# Reading an antibody interface on an anti-sigma factor antagonist

The target is a bacterial anti-sigma factor antagonist. Its site spans strands, the loop carrying two adjacent glutamines, and a helix end with its following loop. The binder is an antibody Fv, numbered sequentially along each chain. Every structure and outcome here is inferred by computation, not observed.

Target: MATVNVEQTQQGVVLKIDGRFDFNLHGEFRDAYEGALRENEPAKFIIDMAGTEYMDSSALGMLLILRDRLGCNSNRQVIVNCNKDILEILQVSNFDKLFTIQ

Starting binder: VH: QVQLQESGPGLVKPSQTLSLTCTVSGYSKSRYYSNNWIRQHPGKGLEWIGYILTNGKTNYNPSLKSRVTISRDTSKNQFSLKLSSVTAADTAVYYCARKEYYFWYWGQGTLVTVSS VL: DVVMTQSPLSLPVTLGQPASISCRSSQSRGNNILLTDFEWFQQRPGQSPRLLIYGTSNRASGVPDRFSGSGSGTDFTLKISRVEAEDVGVYYCYQDNMLITTFGQGTKLEIK

This is the structural model for those sequences.
Amino acid sequence: MATVNVEQTQQGVVLKIDGRFDFNLHGEFRDAYEGALRENEPAKFIIDMAGTEYMDSSALGMLLILRDRLGCNSNRQVIVNCNKDILEILQVSNFDKLFTIQ
Amino acid sequence: QVQLQESGPGLVKPSQTLSLTCTVSGYSKSRYYSNNWIRQHPGKGLEWIGYILTNGKTNYNPSLKSRVTISRDTSKNQFSLKLSSVTAADTAVYYCARKEYYFWYWGQGTLVTVSS
Amino acid sequence: DVVMTQSPLSLPVTLGQPASISCRSSQSRGNNILLTDFEWFQQRPGQSPRLLIYGTSNRASGVPDRFSGSGSGTDFTLKISRVEAEDVGVYYCYQDNMLITTFGQGTKLEIK
């Protein structure tokens, strides 16, 4: 089962995505970042994909919605720990021009 | 706008617990921060001791972790440092510091001497 | 554990001349280290530290444009294009890897 876990850190809020990042995660992903925005208003979201096994076009759409919610500022979203397949999806979709990927 | 002030005894005997309090005052718009303790030995550099986050989570310098407790009292806008089993090697200026993303607010520092 | 190594540790400079301070991180990426933030601090004599540079290269509010930061990976540099008398003090590099925070040993800048 895929999950979104939320953690406060000194640098911002981590959204840890485990399992399949697809449309089934939509509600949990939205609730995670909206909840963080209401409670903390962090300067940065860190999307940790170390446990992410799969990502599709629905996940790309969810990332774009978060980016729009944050004012389309690439400094407020960092994607980290992508495996090779996920990194290729992000690069082919030109997400490296929209997000900081590390 | 945010101001921090350290308070506590300036002299502590060896083997006792060093206890300091930081009082935070002034207006802050950010609800997302870390409250830090940092010390500076005489003639030496800065050493991070640890921090406490808005949700109460703590992280400590691994070299000090067994002796350090950082806690808070949100009703008094205070956070505190306890360092147990002190020796002369713990003599330093102790700073409290608050980080709100990339903004830092520092106290003026307080010298704590560990001496019999 | 992360070690931040500064060079030089003592930096005598003639007024009006440039100065450069290097910092190297021993940072090894572990499974739970997501992001490292890199900063420079200045501590003038008798004062608390103040932030100069955040995010490797961004000047903090009120910091003169003669200060600049650069770097990538494990190697970072602070430059002062023209040293002024008020720049005397100790400079620290700093990292936060979301678990622990580490300062460099400090570089003491003095006017010759």
């Amino acid at each position: 089962m895929a999950t979104v876990n939320v953690e406060q850190t000194q640098q911002g809020v981590v959204l840890k995505i485990d399992g399949r990042f697809d449309f089934n995660l939509h509600g949990e992903f939205r609730d995670a970042y909206e909840g963080a925005l209401r409670e903390n208003e962090p300067a940065k979201f860190i999307i940790d994909m170390a446990g992410t096994e799969y990502m599709d076009s629905s996940a790309l759409g969810m990332l774009l919605i978060l980016r729009d919610r944050l004012g389309c500022n690439s400094n407020r979203q960092v994607i980290v720990n992508c495996n090779k397949d996920i990194l290729e999806i992000l690069q082919v979709s030109n997400f490296d021009k929209l997000f900081t990927i590390q | 706008q945010v101001q921090l002030q350290e308070s506590g005894p300036g002299l502590v005997k060896p083997s006792q617990t060093l206890s300091l309090t930081c009082t935070v005052s002034g207006y802050s718009k950010s609800r997302y921060y870390s409250n830090n303790w940092i010390r500076q030995h005489p003639g030496k550099g800065l050493e991070w001791i640890g921090y406490i986050l808005t949700n109460g989570k703590t992280n400590y310098n691994p070299s000090l972790k067994s002796r350090v407790t950082i806690s808070r009292d949100t009703s008094k806008n205070q956070f505190s440092l306890k360092l147990s089993s002190v020796t002369a090697a713990d003599t330093a200026v102790y700073y409290c510091a608050r980080k709100e993303y990339y903004f830092w607010y520092w106290g003026q520092g307080t010298l704590v001497t560990v001496s019999s | 554990d992360v070690v931040m190594t500064q060079s030089p540790l003592s930096l005598p400079v003639t007024l009006g001349q440039p100065a450069s301070i290097s910092c190297r991180s021993s940072q090894s990426r572990g499974n739970n280290i997501l992001l490292t933030d890199f900063e420079w601090f200045q501590q003038r004599p008798g004062q608390s530290p103040r932030l100069l540079i955040y995010g490797t290269s961004n000047r903090a509010s009120g910091v003169p444009d003669r200060f600049s930061g650069s770097g990538s990976g494990t190697d970072f540099t602070l430059k002062i294009s023209r040293v002024e008398a008020e720049d005397v003090g100790v400079y620290y590099c700093y990292q936060d890897n979301m678990l622990i925070t580490t300062f460099g040993q400090g570089t003491k800048l003095e006017i010759k």

Each variant is compared with the parent sequence, the best design so far. Binder residues are labelled heavy or light; the partners they contact belong to the target.

## 1. Heavy 32, light 29

Problem: Take Y to W at heavy position 32 and R to I at light 29. Heavy Y32 lies against Q8, G12, V13, N40 and P42 and hydrogen-bonds to the target backbone; light R29 has no lasting partner. Is this variant predicted to bind more strongly?

Solution: No, it appears to bind far more weakly. No reliable pose emerges, and either change could be responsible.

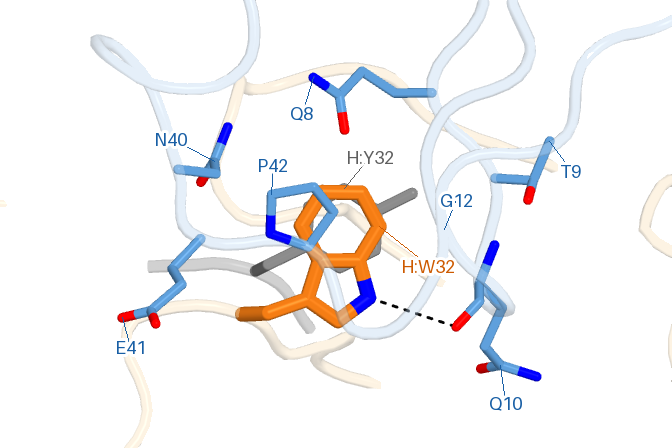
Heavy Y to W at 32 near target Q8, G12, N40 and P42, with old side chain gray, new orange and target blue. The close-ups each come from a single predicted structure, whose polar contacts are dashed; some don't hold up in repeat predictions, and the text doesn't count them.

## 2. Heavy 32, light 33–35

Problem: Combine Y to W at heavy 32 with light I to N at 33, L to Y at 34 and L to P at 35. Heavy Y32 sits as before. Light I33 is unengaged, L34 grazes N81, and L35 touches Q11, I46 and V78. Does this make a better or worse predicted binder?

Solution: A better one, and all four changes carry forward. Heavy W32 covers T9 through V13, plus N40. Light N33 hydrogen-bonds to N81, and P35 keeps a backbone bond to Q11. Light Y34 rests on V14, I46 and V80 and hydrogen-bonds to D48. A ring with a polar tip plausibly suits this greasy patch beside an acid, though credit is shared.

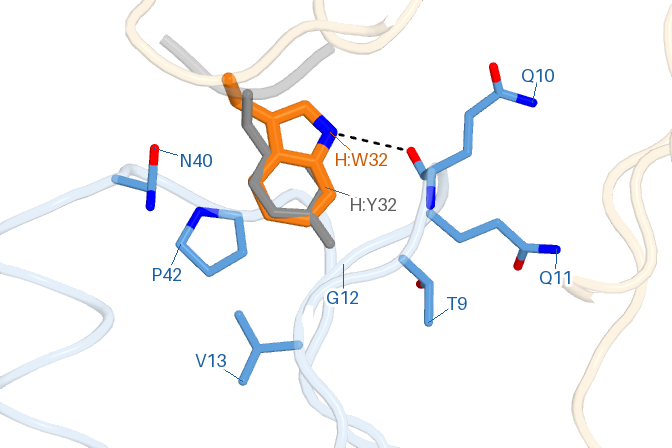
Heavy Y to W at 32 with target T9 through V13, N40 and P42.

## 3. Light 34, 37, 94 and 96

Problem: The light changes are Y to R at 34, D to Y at 37, Y to F at 94 and D to N at 96. Y34 covers the I46 patch, D37 touches Q11, and Y94 and D96 hydrogen-bond to Q10. Does predicted binding get worse or better?

Solution: Much worse, most likely, with no trustworthy pose. Phenylalanine lacks the hydroxyl that bonds to Q10, and arginine may suit the greasy patch poorly.

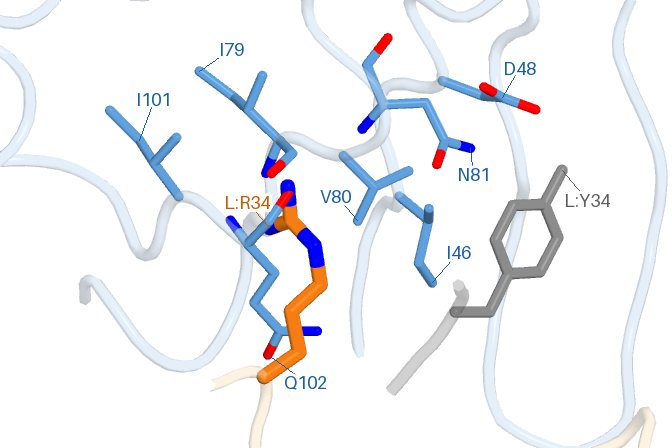
Light Y to R at 34, overlaid on the parent pose, near target I46, D48 and V80.

## 4. Light 29 and 33

Problem: Try light R to Y at 29 and N to D at 33. R29 brushes Q102; N33 hydrogen-bonds to N81. Claim: variant and parent sequence are predicted to bind about equally. True or false?

Solution: False; the variant is expected to bind far worse, and its placement is uncertain. Losing a positive charge while adding a negative one may be unfavourable near the target's acidic D48.

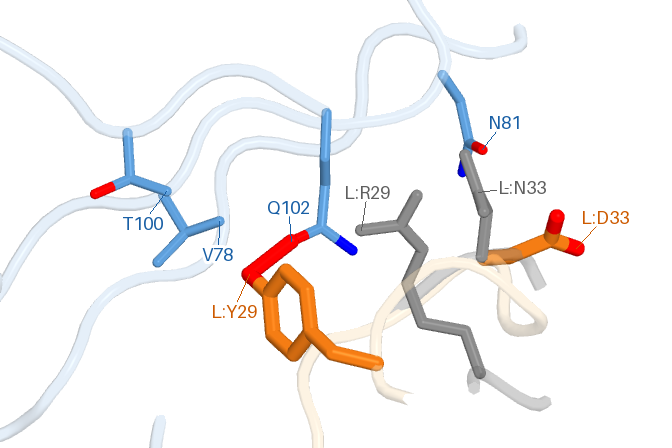
Light N to D at 33 and R to Y at 29 near target N81 and Q102.

## 5. Heavy 51, light 29, 33 and 96

Problem: Heavy Y to F at 51 joins light R to E at 29, N to P at 33 and D to E at 96. Heavy Y51 and light D96 contact Q10, light R29 brushes Q102, and light N33 bonds to N81. How is the computed favourability of binding affected?

Solution: It drops sharply, leaving no dependable pose. The longer glutamate might crowd Q10, but light R29 is also gone, as in variants 1 and 4.

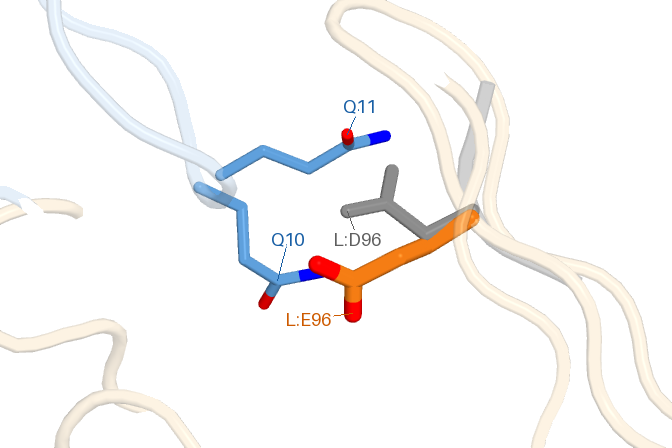
Light D to E at 96, overlaid on the parent pose, beside target Q10 and Q11.

## 6. Heavy 51, light 32

Problem: Consider Y to A at heavy 51, which leans on Q10, and N to Q at light 32, whose backbone bonds to N81. Is stronger binding predicted?

Solution: No, it appears far weaker, without a settled pose. Removing the ring may leave Q10 poorly enclosed, although the light change could also matter.

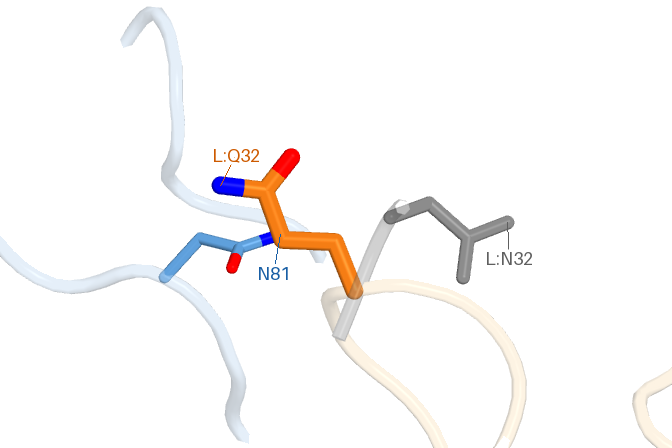
Light N to Q at 32, overlaid on the parent pose, near target N81.

## 7. Heavy 57 and 101

Problem: Make heavy K to R at 57 and Y to N at 101. K57 forms a salt bridge with E7; Y101 touches A43. Would you expect a better or worse binder?

Solution: Neither; the prediction is comparable, and the parent sequence stays. Heavy R57 keeps the bridge, while heavy N101 bonds to the backbone of E41 and A43. Charge is conserved, and polar contacts may compensate for the ring.

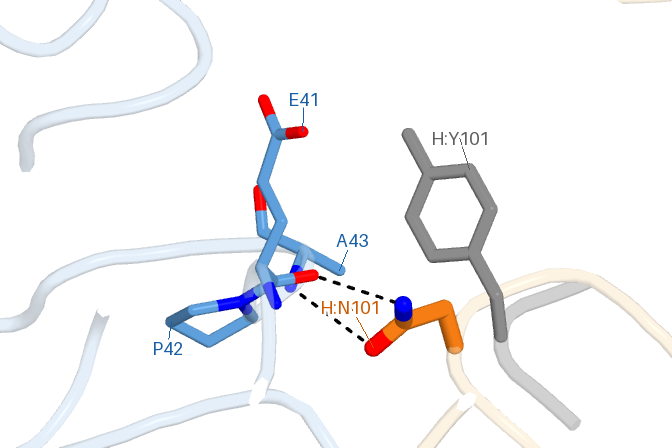
Heavy Y to N at 101 beside target E41, P42 and A43.

## 8. Light 33 and 37

Problem: Now take light N to R at 33 and D to E at 37. N33 bonds to N81; D37 touches Q11. Is modelled binding worse or better?

Solution: Worse, most likely. Light E37 gains a salt bridge with K44, but light R33 holds N81 only through its backbone, and light Y34 loses I46. The longer side chains may unsettle this loop by more than an exposed bridge repays.

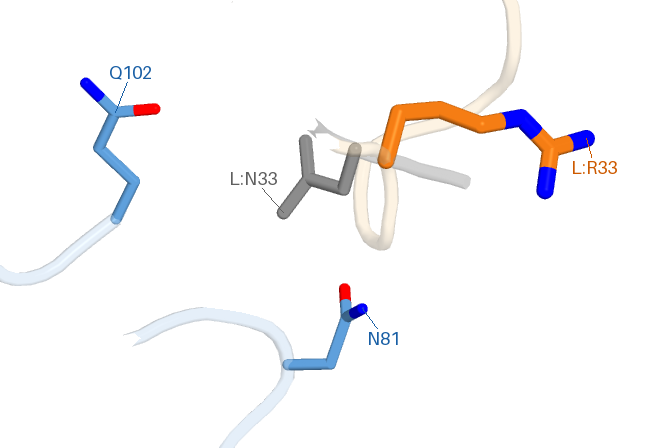
Light N to R at 33 near target N81 and Q102.

## 9. Heavy 55, light 100

Problem: Pair N to S at heavy 55, which touches Q8, with I to L at light 100, which has no regular partner. Claim: predicted binding stays about equal. True or false?

Solution: False; the variant is predicted to bind better, and both changes are kept. Heavy S55 and T54 make backbone bonds to Q8, and heavy W32 gains A36 and a bond to N40. The smaller serine may let its loop settle closer. Light L100 remains unengaged, but could act indirectly.

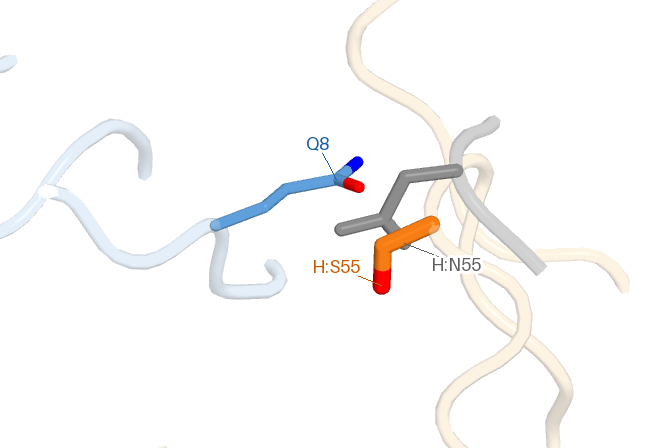
Heavy N to S at 55 beside target Q8.

## 10. Heavy 33 and 51

Problem: Try heavy Y to W at 33 and Y to F at 51. Y33 grazes Q8; Y51 leans on Q10. What happens to the computed favourability of binding?

Solution: It goes down. Heavy F51 still touches Q10, heavy W33 finds no partner, and heavy T54 loses its backbone bond to Q8. Extra bulk or the missing hydroxyl may shift these loops.

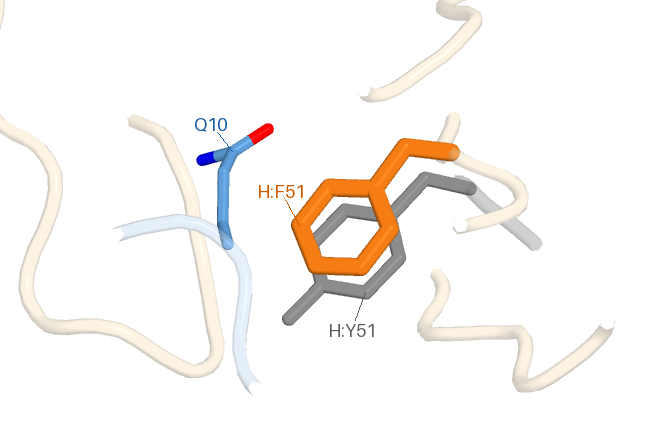
Heavy Y to F at 51 beside target Q10.

## 11. Heavy 57, light 33

Problem: Take K to Y at heavy 57, the partner of E7, and N to S at light 33, which bonds to N81 and Q102. Is this variant predicted to bind more strongly?

Solution: No, it appears weaker. Heavy Y57 rests on Q8, while light S33 makes only a backbone bond to N81. Giving up the salt bridge, the amide, or both is the likely cost.

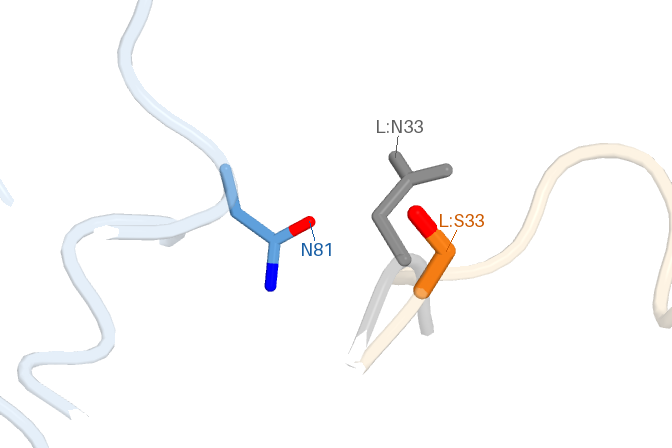
Light N to S at 33 near target N81.

## 12. Heavy 32, 53, 54 and 99

Problem: The heavy changes are W to Q at 32, L to P at 53, T to Y at 54 and K to N at 99. W32 spans V13 to P42's loop, L53 lines Q8 through Q10, T54 bonds to Q8, and K99 touches Q10. Better or worse predicted binder?

Solution: Far worse, with no credible pose. Glutamine offers less packing surface than tryptophan, and proline may distort its loop, but no change is isolated.

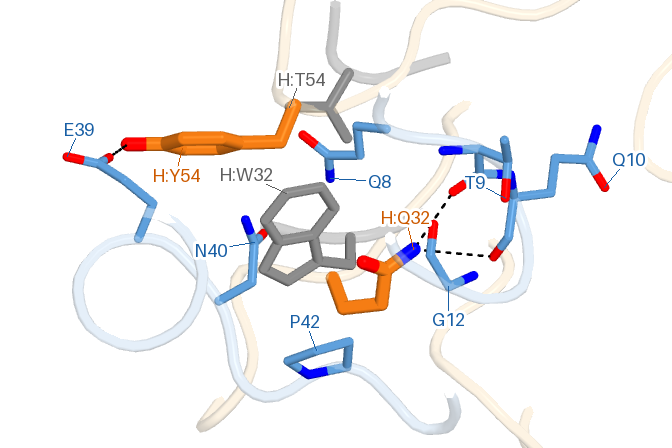
Heavy W to Q at 32 and T to Y at 54 near target Q8, G12, N40 and P42.

## 13. Heavy 101, light 98

Problem: Combine Y to Q at heavy 101, which touches A43, with M to V at light 98, which touches T9, Q11 and I46. Does predicted binding worsen or improve?

Solution: It most likely improves, and both changes carry forward. Yet heavy Q101 has no consistent partner and light V98 loses I46. Heavy W32 switches its backbone partners to T9 and Q10, but does so in variant 11 too. The contacts leave this gain unexplained.

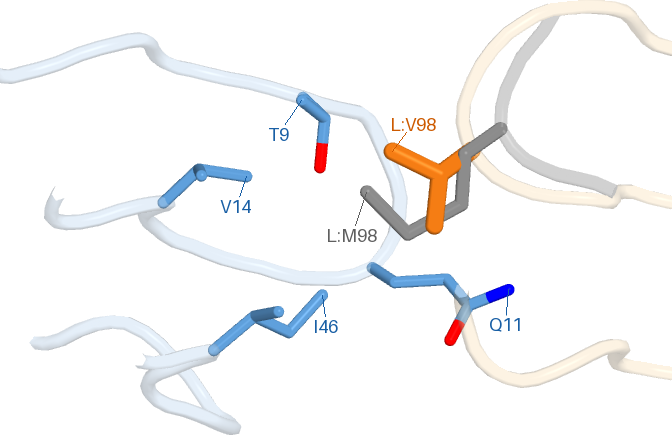
Light M to V at 98 near target T9, Q11 and I46.

## 14. Heavy 32, light 34

Problem: Try W to Y at heavy 32 and Y to L at light 34. W32 lies between Q8 and P42; Y34 covers V14, I46 and V80 and bonds to D48. Claim: predicted binding is about equal. True or false?

Solution: False; the variant is expected to bind worse. Heavy Y32 keeps much of the packing, whereas light L34 only skims its patch and cannot bond to D48. That points to the light change, without proving it.

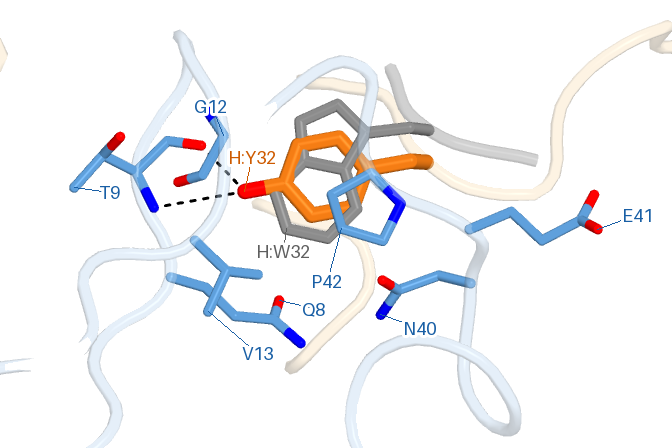
Heavy W to Y at 32 with target G12, V13, N40 and P42.

## 15. Light 99 and 101

Problem: Make light L to Y at 99 and T to I at 101. L99 has no stable partner; T101 hydrogen-bonds to Q10. How does the computed favourability of binding respond?

Solution: It goes up, and both changes are kept. Light Y99 hydrogen-bonds to E7, and heavy R31 engages N40. Light I101 only grazes Q10, so the new contacts may outweigh the lost bond.

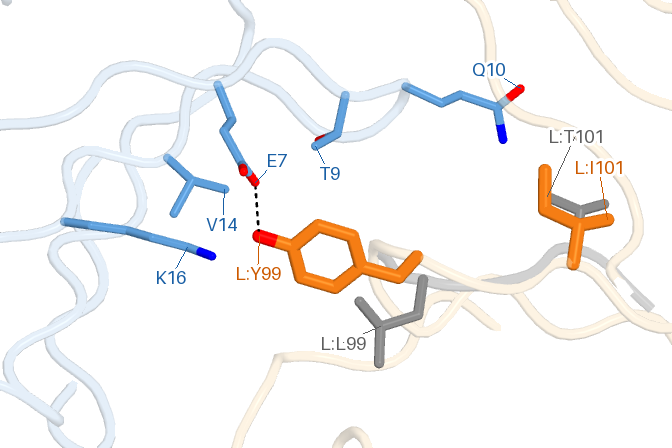
Light L to Y at 99 and T to I at 101 near target E7, T9 and Q10.

## What the target wants

Variant 15 is the overall best. It is predicted to bind far better than the start, with moderate confidence in its interface.

Final binder: VH: QVQLQESGPGLVKPSQTLSLTCTVSGYSKSRWYSNNWIRQHPGKGLEWIGYILTSGKTNYNPSLKSRVTISRDTSKNQFSLKLSSVTAADTAVYYCARKEQYFWYWGQGTLVTVSS VL: DVVMTQSPLSLPVTLGQPASISCRSSQSRGNNNYPTDFEWFQQRPGQSPRLLIYGTSNRASGVPDRFSGSGSGTDFTLKISRVEAEDVGVYYCYQDNVYLITFGQGTKLEIK

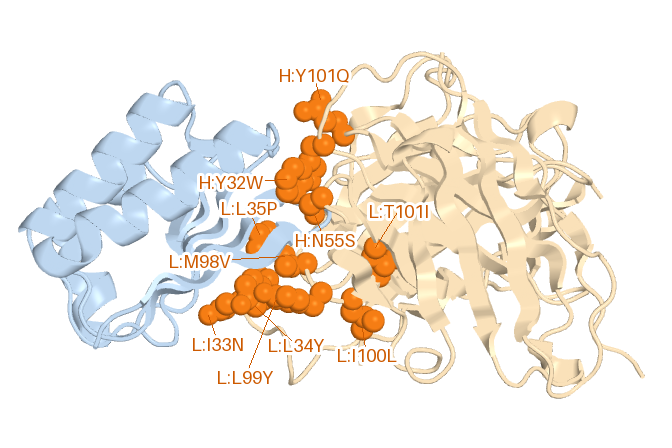
The final complex, target pale blue and binder pale orange, with side chains that differ from the start as orange spheres.

The predictions favor enclosing target Q10 with hydrogen-bonding side chains: heavy S34 and Y51, and light Y94 and D96. They favor a large aromatic at heavy 32, between target G12 and P42, and tyrosine at light 34, covering I46 and V80 while bonding to D48.

Around these, the preferred designs have a small polar residue at heavy 55 for Q8, asparagine at light 33 near N81 and Q102, compact nonpolar residues at light 35 and 98, and tyrosine at light 99 for E7.

Since changes always come in groups, the cautions are provisional. Avoid stripping the rings at heavy 32 and light 34 or reworking several Q10 partners together. Be wary of replacing light R29, N33 or heavy Y51, as every such variant fares worse in prediction, and of assuming that an added salt bridge will help.